# Designing a minibinder against a bacterial DUF4258 domain protein

The target is a DUF4258 domain-containing protein from bacteria.

Target sequence: MSFYISRHAAEKLQQRRIPEDLLDAVLQNPQQIIDDSDGAKIYQSQVLFPNGKLYLLRAVVYERTQPLIVSMVYKTTQISRYWRSE

Starting binder sequence: DKQVSPIIKAFKAQFAYKIRRIAKADNVEEKEKYKKLLTELFKMIFENGEFQKLIRKSSSKELKKIAAMRKVVDKEEKKAVSELKKDKKKEKKQ

Computed backbone of the complex, before any changes:
């Protein structure tokens, strides 16, 4: 499955210092995919970052097209706020 | 089942991803990129005291899996060092 990283998302990757390989890993094999508003999905995984901390890495993905479009990316320490219990 | 911390789970997923990328790499540059990232992953984890505590509290089953993963990394690291030594000999002879 191929993904196109929008210009906005690419700027956020650099601004927020999110390594591209970590994002690719989440996109290729997300731990969770959550329905978001407006037909978007959130691909998310708990990920070890280079600083040794565990973050939830979240990507907003629009699945209507090929390639799929990644419109936003961010990380958060507030894992329990977003993590689905199953 | 015993506690599998989110840190161990993330480590195992990131290890698997990097191994897959090494196996699928079409060129030397991509292969070496992911070998380096794999080495950095282990360096980060083994230098992290929190992870060392989690390893010691893990079940024997998890410890065996982690030990097997470490063997793979050590083998790949030795291959990379050997390849660098061969490349340096070639440059010296030219």

Every structure described here, and every gain, loss or tie in binding, is a computational prediction rather than a measurement.

## Round 1: A13R, G49K and K65E

With A13R, G49K and K65E, the design is expected to be a stronger binder. Ala13, in the binder's first helix, makes no lasting contact, whereas arginine reaches far enough to hydrogen-bond to the backbone of target Asn29 and lie against Gln31. Binder positions 49 and 65 stay out of contact, so Arg13 is the likeliest contributor, though it is not tested alone. This variant becomes the parent, the design on which further mutations are made.

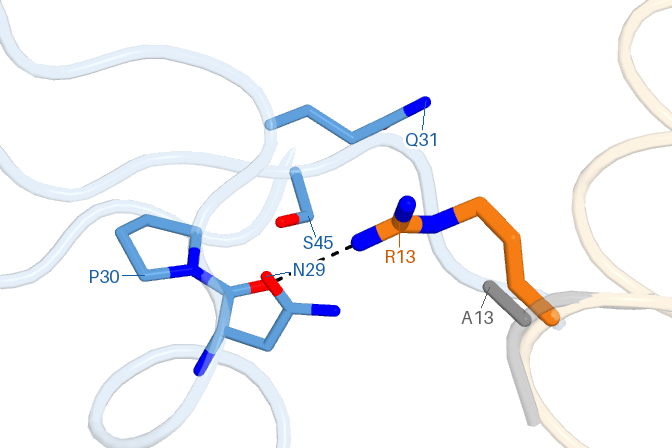
A13R beside target Asn29, Pro30, Gln31 and Ser45, with the old side chain gray, the new one orange and the target's residues blue. The close-ups each come from a single predicted structure, whose polar contacts are dashed; the text goes by what most predictions agree on, which may be fewer bonds.

## Round 2: R13I, M44D and F51Y

Combining R13I, M44D and F51Y is expected to give a weaker binder. Ile13 still touches target Gln31 but cannot hydrogen-bond to Asn29. In the binder's second helix, Met44 rests against target Leu48, Pro50 and Gly52; aspartate loses Leu48 and puts a charge beside a largely nonpolar patch. Binder Ile7 also loses that leucine. New hydrogen bonds from binder Tyr51 to the backbone of target Gly52 and Leu54 apparently do not compensate. The parent stays.

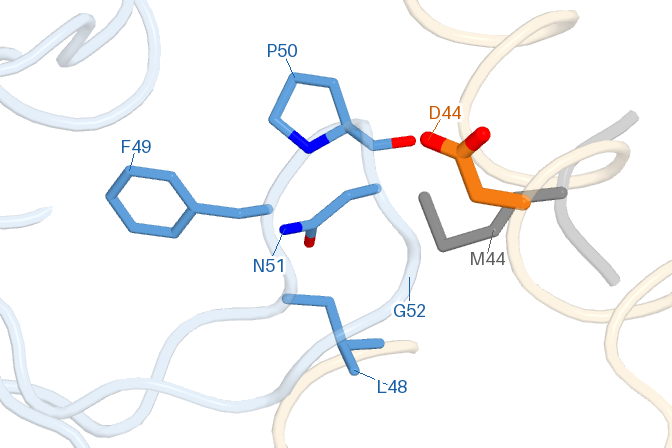
M44D near target Leu48, Phe49, Pro50, Asn51 and Gly52.

## Round 3: A10T and R21K

The A10T and R21K variant is also expected to be a weaker binder, and is set aside. In the first helix, Thr10 extends alanine's contact with target Leu48 to Val47 and Leu54, while Lys21 keeps arginine's salt bridge to target Asp24. These contacts do not explain the decline. Threonine's modest helix propensity or lysine's different bonding geometry might play a part.

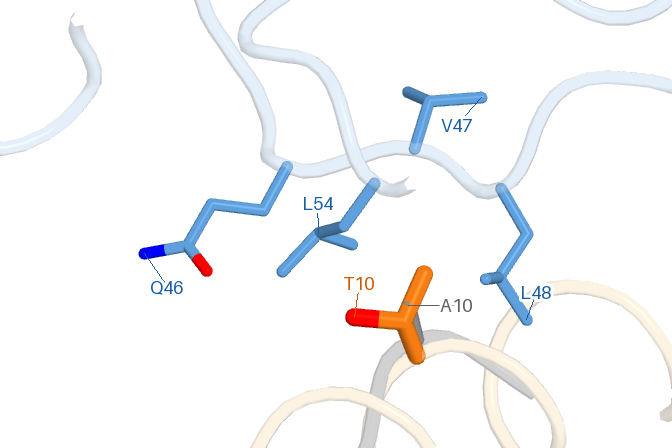
A10T near target Gln46, Val47, Leu48 and Leu54.

## Round 4: R13W, Q14W and R21Y

A much weaker binder is expected from R13W, Q14W and R21Y, and the parent is retained. In the parent, Arg13 and Gln14 hydrogen-bond to the backbone of target Asn29 and Leu48, respectively, and Arg21 pairs with target Asp24. Bulky aromatic rings are poor substitutes for these polar groups, but the variant cannot be placed reliably on the target, so its contacts are unknown.

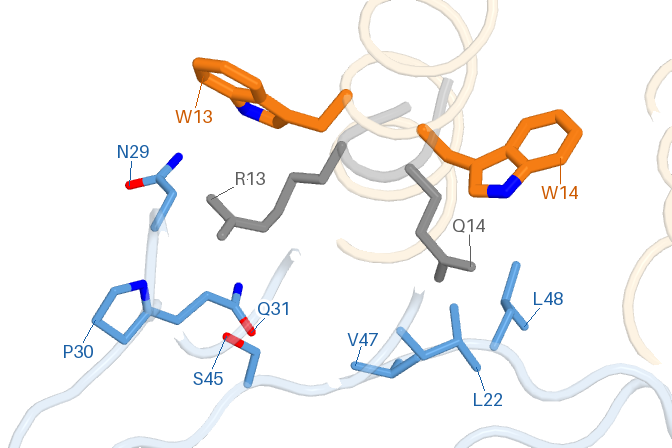
R13W and Q14W overlaid on the parent's pose, near target Asn29, Gln31, Val47 and Leu48.

## Round 5: K9L and Q14W

Pairing K9L with Q14W again yields what is expected to be a much weaker binder. No dependable complex emerges. Binder Lys9 only grazes target Gln31, whereas Gln14 both rests on target Leu48 and bonds to its backbone. Tryptophan at 14, shared with the previous round, is therefore the stronger suspect. Neither mutation is kept.

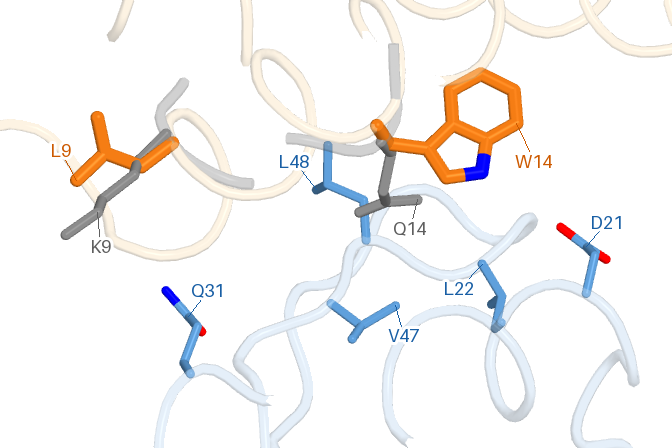
Q14W and K9L overlaid on the parent's pose, near target Leu22, Gln31, Val47 and Leu48.

## Round 6: Y17F and L54A

After Y17F and L54A, the design is expected to bind about as well as the parent, which remains in place. Removing the hydroxyl from Tyr17, in the first helix, costs a hydrogen bond to target Asp24, but the ring now lies along Asp24, Ala25 and Gln28. Binder Tyr34 also meets target Asp21, while binder position 54 has no regular contact either way. Broader packing may offset the missing bond.

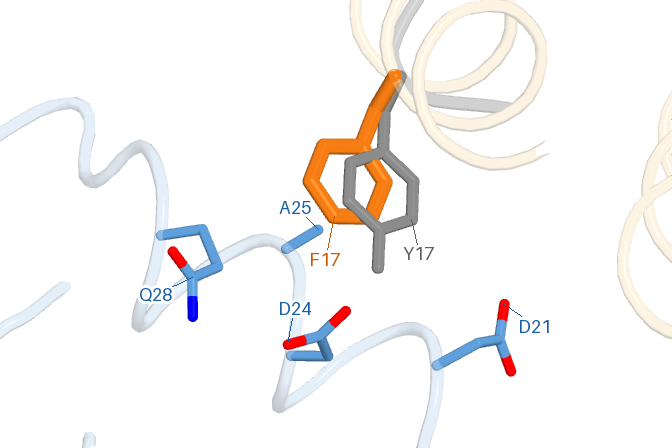
Y17F beside target Asp21, Asp24, Ala25 and Gln28.

## Round 7: A10S, Q14P and L37V

The mutations A10S, Q14P and L37V are expected to make a far weaker binder and are dropped. The binding mode becomes uncertain. In the parent, Ala10 and Gln14 touch target Leu48, and Leu37 in the second helix touches target Asp21. Proline removes the glutamine's hydrogen-bonding amide and tends to disrupt helices, a plausible cause, though the other mutations may contribute.

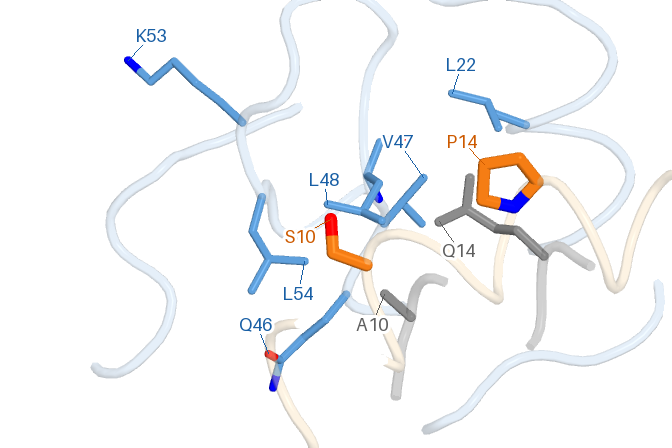
A10S and Q14P overlaid on the parent's pose, near target Gln46, Val47, Leu48 and Leu54.

## Round 8: Y17F, M44A and Q52K

Together, Y17F, M44A and Q52K are expected to produce a stronger binder, and all are carried forward. Phe17 again trades its hydrogen bond for wider packing. Ala44 keeps methionine's contacts with target Leu48 and Pro50 but gives up Gly52, whose backbone now hydrogen-bonds to binder Asn48. Binder Gln14 gains target Val47, while binder Ile7 and Ala10 lose target Leu48. The binder's new Lys52 makes no lasting contact.

Since Y17F brought no net gain alongside L54A, a reasonable inference is that the smaller residue at 44 lets the neighboring binder loop settle against the target. Its effect is not isolated, however.

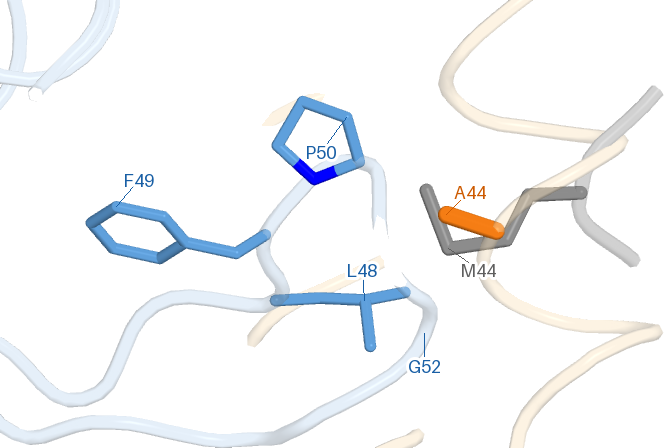
M44A near target Leu48, Phe49, Pro50 and Gly52.

## Round 9: R21V and A44S

Introducing R21V and A44S is expected to leave a weaker binder, so the parent stands. Valine cannot form the salt bridge to target Asp24. Ser44, small but more polar than alanine, keeps target Pro50 and loses Leu48. Binder Gln14 also loses target Val47, although binder Tyr34 gains target Asp21. Either the missing charge pair or the reduced nonpolar contact could account for the result.

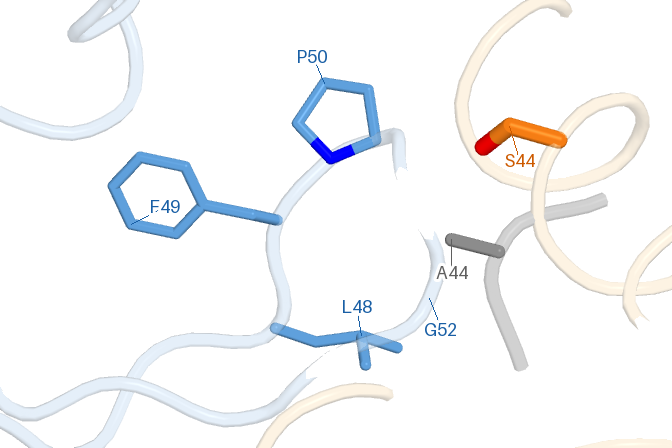
A44S near target Leu48, Phe49, Pro50 and Gly52.

## Round 10: Q14N and F17H

With Q14N and F17H, a far weaker binder is expected, and neither is adopted. The model finds no reliable placement. Asparagine retains the amide of binder Gln14 but is a methylene shorter, perhaps too short to reach the backbone of target Leu48. Histidine offers a smaller, more polar ring where binder Phe17 covers target Ala25 and its neighbors.

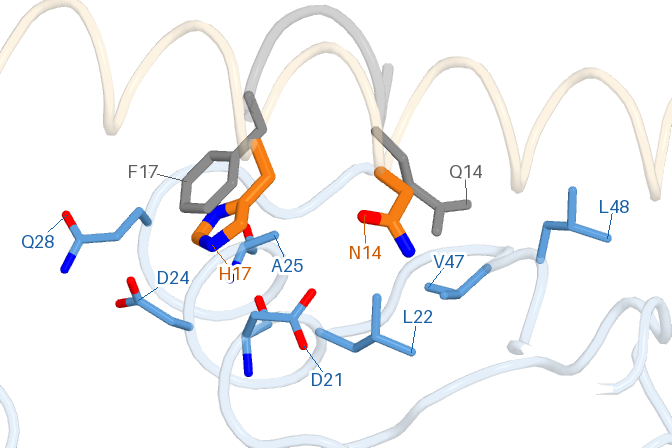
F17H and Q14N overlaid on the parent's pose, near target Asp24, Ala25, Gln28, Val47 and Leu48.

## Round 11: Q14V, A44W and N48H

The variant carrying Q14V, A44W and N48H is likewise expected to be a much weaker binder. Its position on the target is unresolved. Val14 has no side-chain group to bond to target Leu48, Trp44 may crowd target Pro50, and binder His48 may not reproduce asparagine's bond to target Gly52. These effects cannot be separated, and the parent is unchanged.

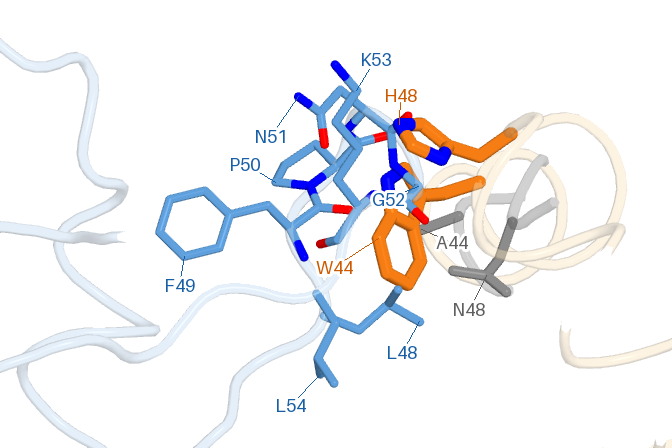
A44W and N48H overlaid on the parent's pose, near target Leu48, Pro50, Asn51 and Gly52.

## Round 12: K9E, R21F and Y34Q

K9E, R21F and Y34Q give a design expected to be a weaker binder, and it is not kept. Phe21 forfeits the salt bridge to target Asp24, and binder positions 9 and 34 lose their glancing contacts. The binder shifts: its Arg13 hydrogen-bonds to target Gln31 instead of Asn29, its Ile7 moves from target Leu54 to Leu48, and its Phe17 leaves Asp24. Binder Phe11 also settles on target Leu48. The salt bridge may help hold the first helix in register.

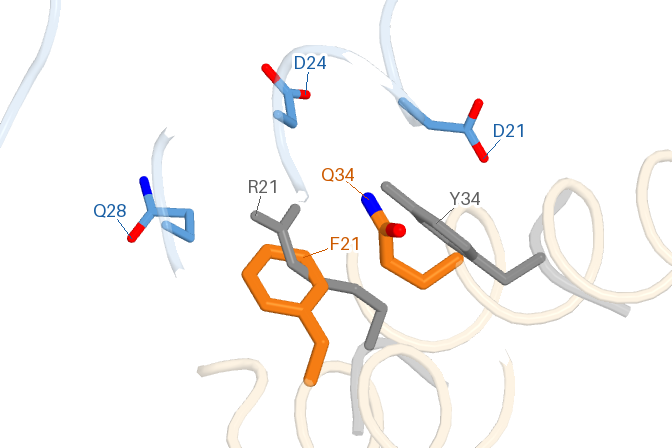
R21F and Y34Q near target Asp21, Asp24 and Gln28.

## Round 13: R13K, Q14N and L37K

A much weaker binder is the expected result of R13K, Q14N and L37K, so the parent continues. No trustworthy complex is obtained. Although R13K and Q14N look conservative, both shorten side chains that reach the target's backbone, at Asn29 and Leu48. Lysine at binder position 37 might in principle pair with target Asp21, but it does not rescue this combination.

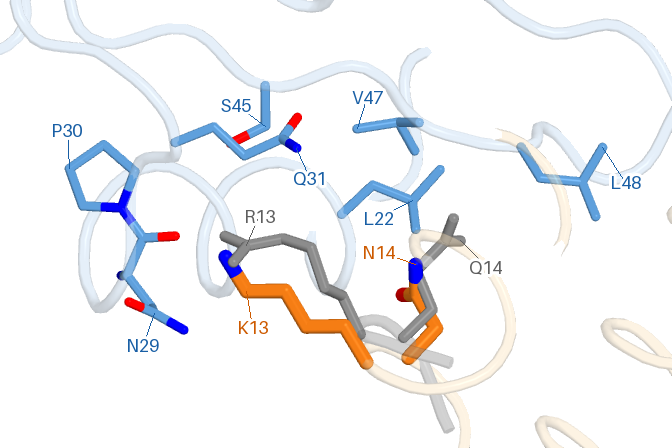
R13K and Q14N overlaid on the parent's pose, near target Asn29, Gln31, Val47 and Leu48.

## Round 14: Q14M and K33Q

The pair Q14M and K33Q is expected to make a far weaker binder and is discarded. Once more, the binding mode is uncertain. Binder Lys33 has no regular target contact, making this the most informative test of position 14. Methionine approximates glutamine's size but lacks its amide, suggesting that filling the space beside target Val47 and Leu48 is insufficient without the backbone hydrogen bond.

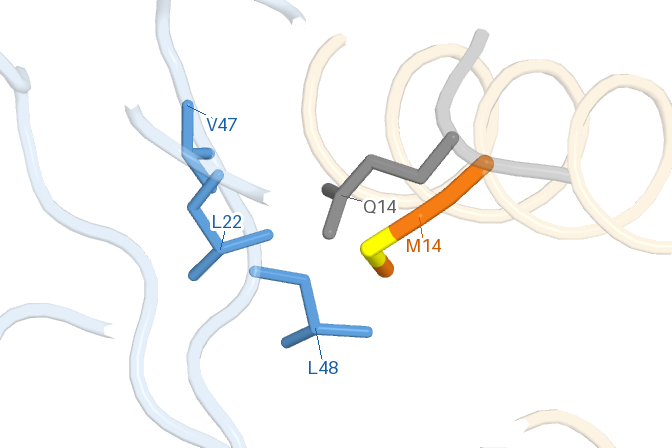
Q14M overlaid on the parent's pose, near target Leu22, Val47 and Leu48.

## Round 15: R13N, F17Y and A44M

Applying R13N, F17Y and A44M is expected to give a weaker binder than the parent, which is kept. The short Asn13 loses the bond to target Asn29 and only brushes Gln31. Tyr17 regains its bond to target Asp24 but leaves Gln28, and Met44 reaches target Gly52 again. Binder Ile7 and Ala10 recover target Leu48, while binder Ile45 loses it and Gln14 loses target Val47. Because two reversions accompany R13N, the cost cannot be assigned to one position.

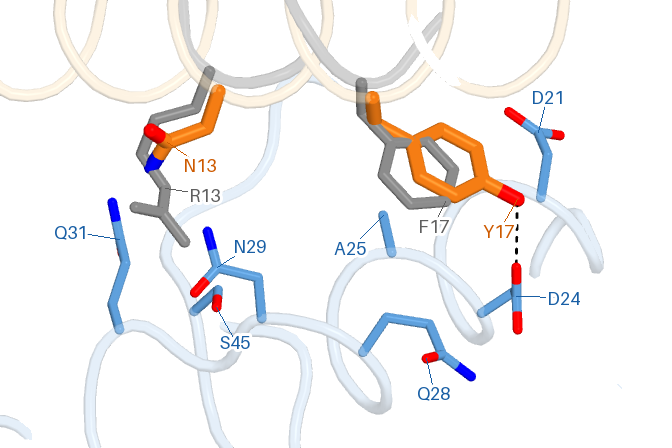
F17Y and R13N near target Asp24, Ala25, Gln28, Asn29 and Gln31.

## Round 16: F17M, R21Y and L41G

With F17M, R21Y and L41G, the design is expected to be a much weaker binder and goes no further. It cannot be positioned with confidence. The mutations remove the ring over target Ala25 and the positive charge facing target Asp24. Binder Leu41 scarcely contacts target Leu48, but glycine in its place may destabilize the second helix.

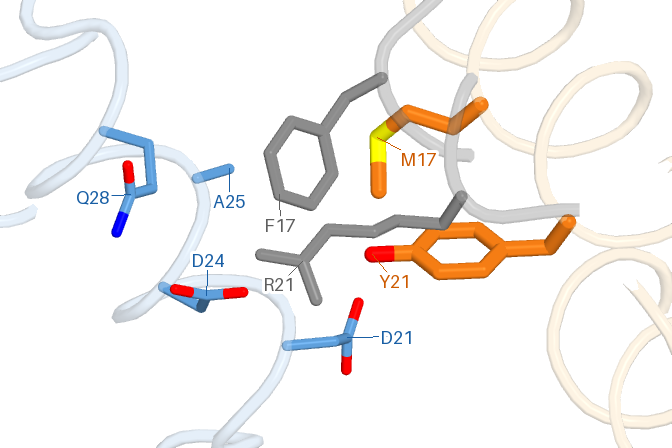
F17M and R21Y overlaid on the parent's pose, near target Asp21, Asp24, Ala25 and Gln28.

## Round 17: I7R, R13L and R21N

I7R, R13L and R21N are expected to yield a far weaker binder, leaving the parent in place. Arg7 touches target Leu48 as well as Leu54, but brings a charge to these hydrophobic residues. Leu13 loses the bond to target Asn29, and Asn21 loses the salt bridge to target Asp24. Binder Phe11 gains target Leu48 as Ala44 loses it, and binder Asn48 switches its bond from target Gly52 to Asn51. Losing the interactions of both arginines probably explains much of the decline.

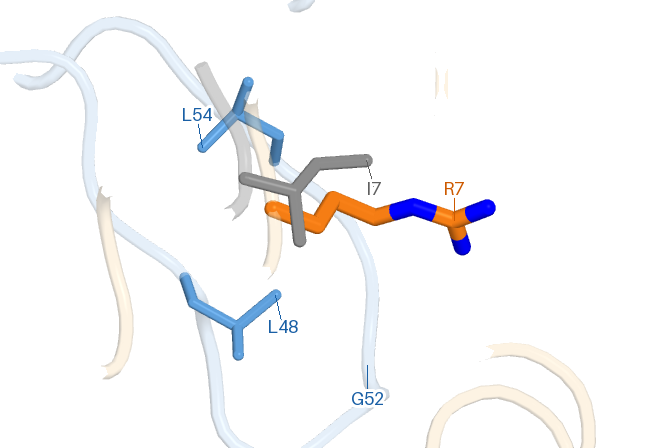
I7R beside target Leu48, Gly52 and Leu54.

## Round 18: E47K and K57T

The E47K and K57T variant is expected to be a stronger binder and becomes the parent. At the end of the binder's second helix, Glu47 only skims target Asn51 and Gly52. Lysine can donate a hydrogen bond to a backbone carbonyl, as a carboxylate cannot, and it bonds to target Pro50. Binder Ile7 also regains target Leu48. Binder position 57 remains out of contact, making E47K the more likely source of the gain.

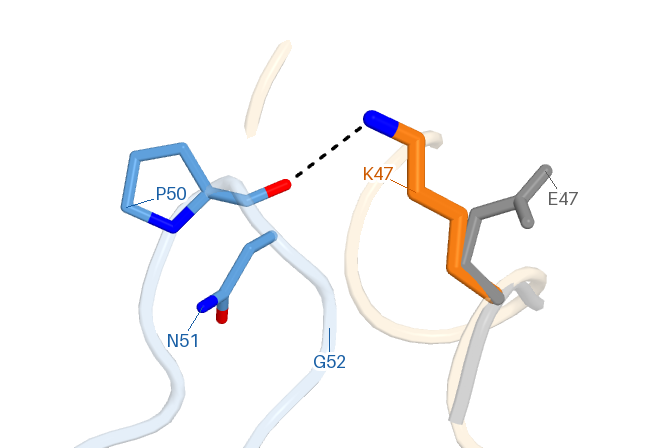
E47K beside target Pro50, Asn51 and Gly52.

## Round 19: F11L and L41V

Despite their conservative chemistry, F11L and L41V are expected to give a much weaker binder, and neither is retained. Leu11 contacts target Leu48 more fully than phenylalanine does, while Val41 exchanges a faint contact with that leucine for faint ones with target Asp21 and Pro50. The binder shifts, its Ala44 losing target Leu48 and Pro50 and its Lys47 losing the bond to Pro50. Phe11 and Leu41 may support the arrangement of the binder's helices while contributing little direct contact.

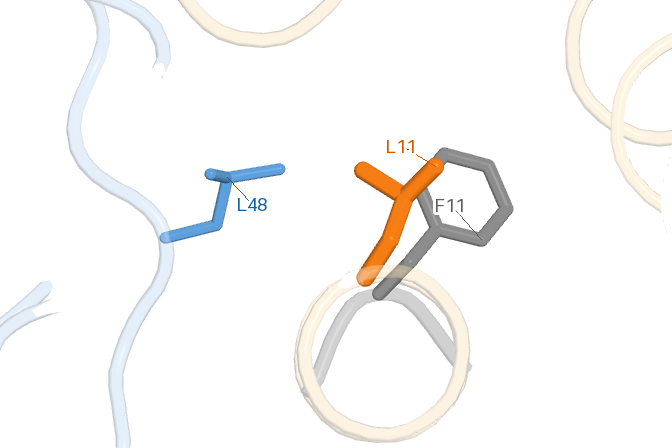
F11L beside target Leu48.

## The resulting design

The best design comes from round 18 and carries A13R, Y17F, M44A, E47K, G49K, Q52K, K57T and K65E. It has a confidently modelled interface and is expected to be a much stronger binder than the starting design.

Final binder sequence: DKQVSPIIKAFKRQFAFKIRRIAKADNVEEKEKYKKLLTELFKAIFKNKEFKKLIRTSSSKELKEIAAMRKVVDKEEKKAVSELKKDKKKEKKQ

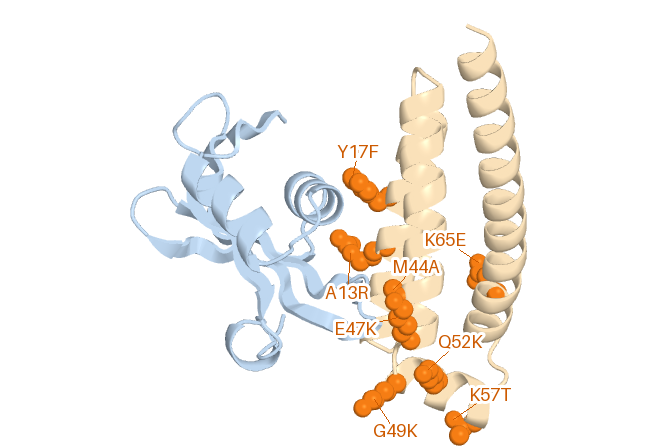
The final complex, with the target pale blue, the binder pale orange and side chains that differ from the start as orange spheres.

## What this target wants from a binder

The predictions favor nonpolar packing around target Leu48, ringed by hydrogen bonds to the target's backbone. Binder Ile7, Ala44 and Ile45 supply the packing, with a small nonpolar residue preferred at 44. Binder Gln14 appears especially important: it touches target Val47 and Leu48 and bonds to the latter's backbone, and every variant replacing it is expected to bind far more weakly. Binder Arg13, Lys47 and Asn48 add bonds to target Asn29, Pro50 and Gly52, respectively, so these positions favor hydrogen-bond donors of suitable reach.

Along the target's helix, the favored arrangement is an aromatic ring at binder position 17 over Ala25 and Gln28, with binder Lys18 and Arg21 forming salt bridges to target Asp21 and Asp24. Binder Leu37 also rests against Asp21.

Although no mutation is tested alone, the predictions argue against replacing Gln14, Arg13 or Arg21, putting polar or bulky residues at 44, adding charge at 7, or shrinking Phe11 and Leu41. An added contact is a poor guide when existing backbone bonds and salt bridges are lost along the way.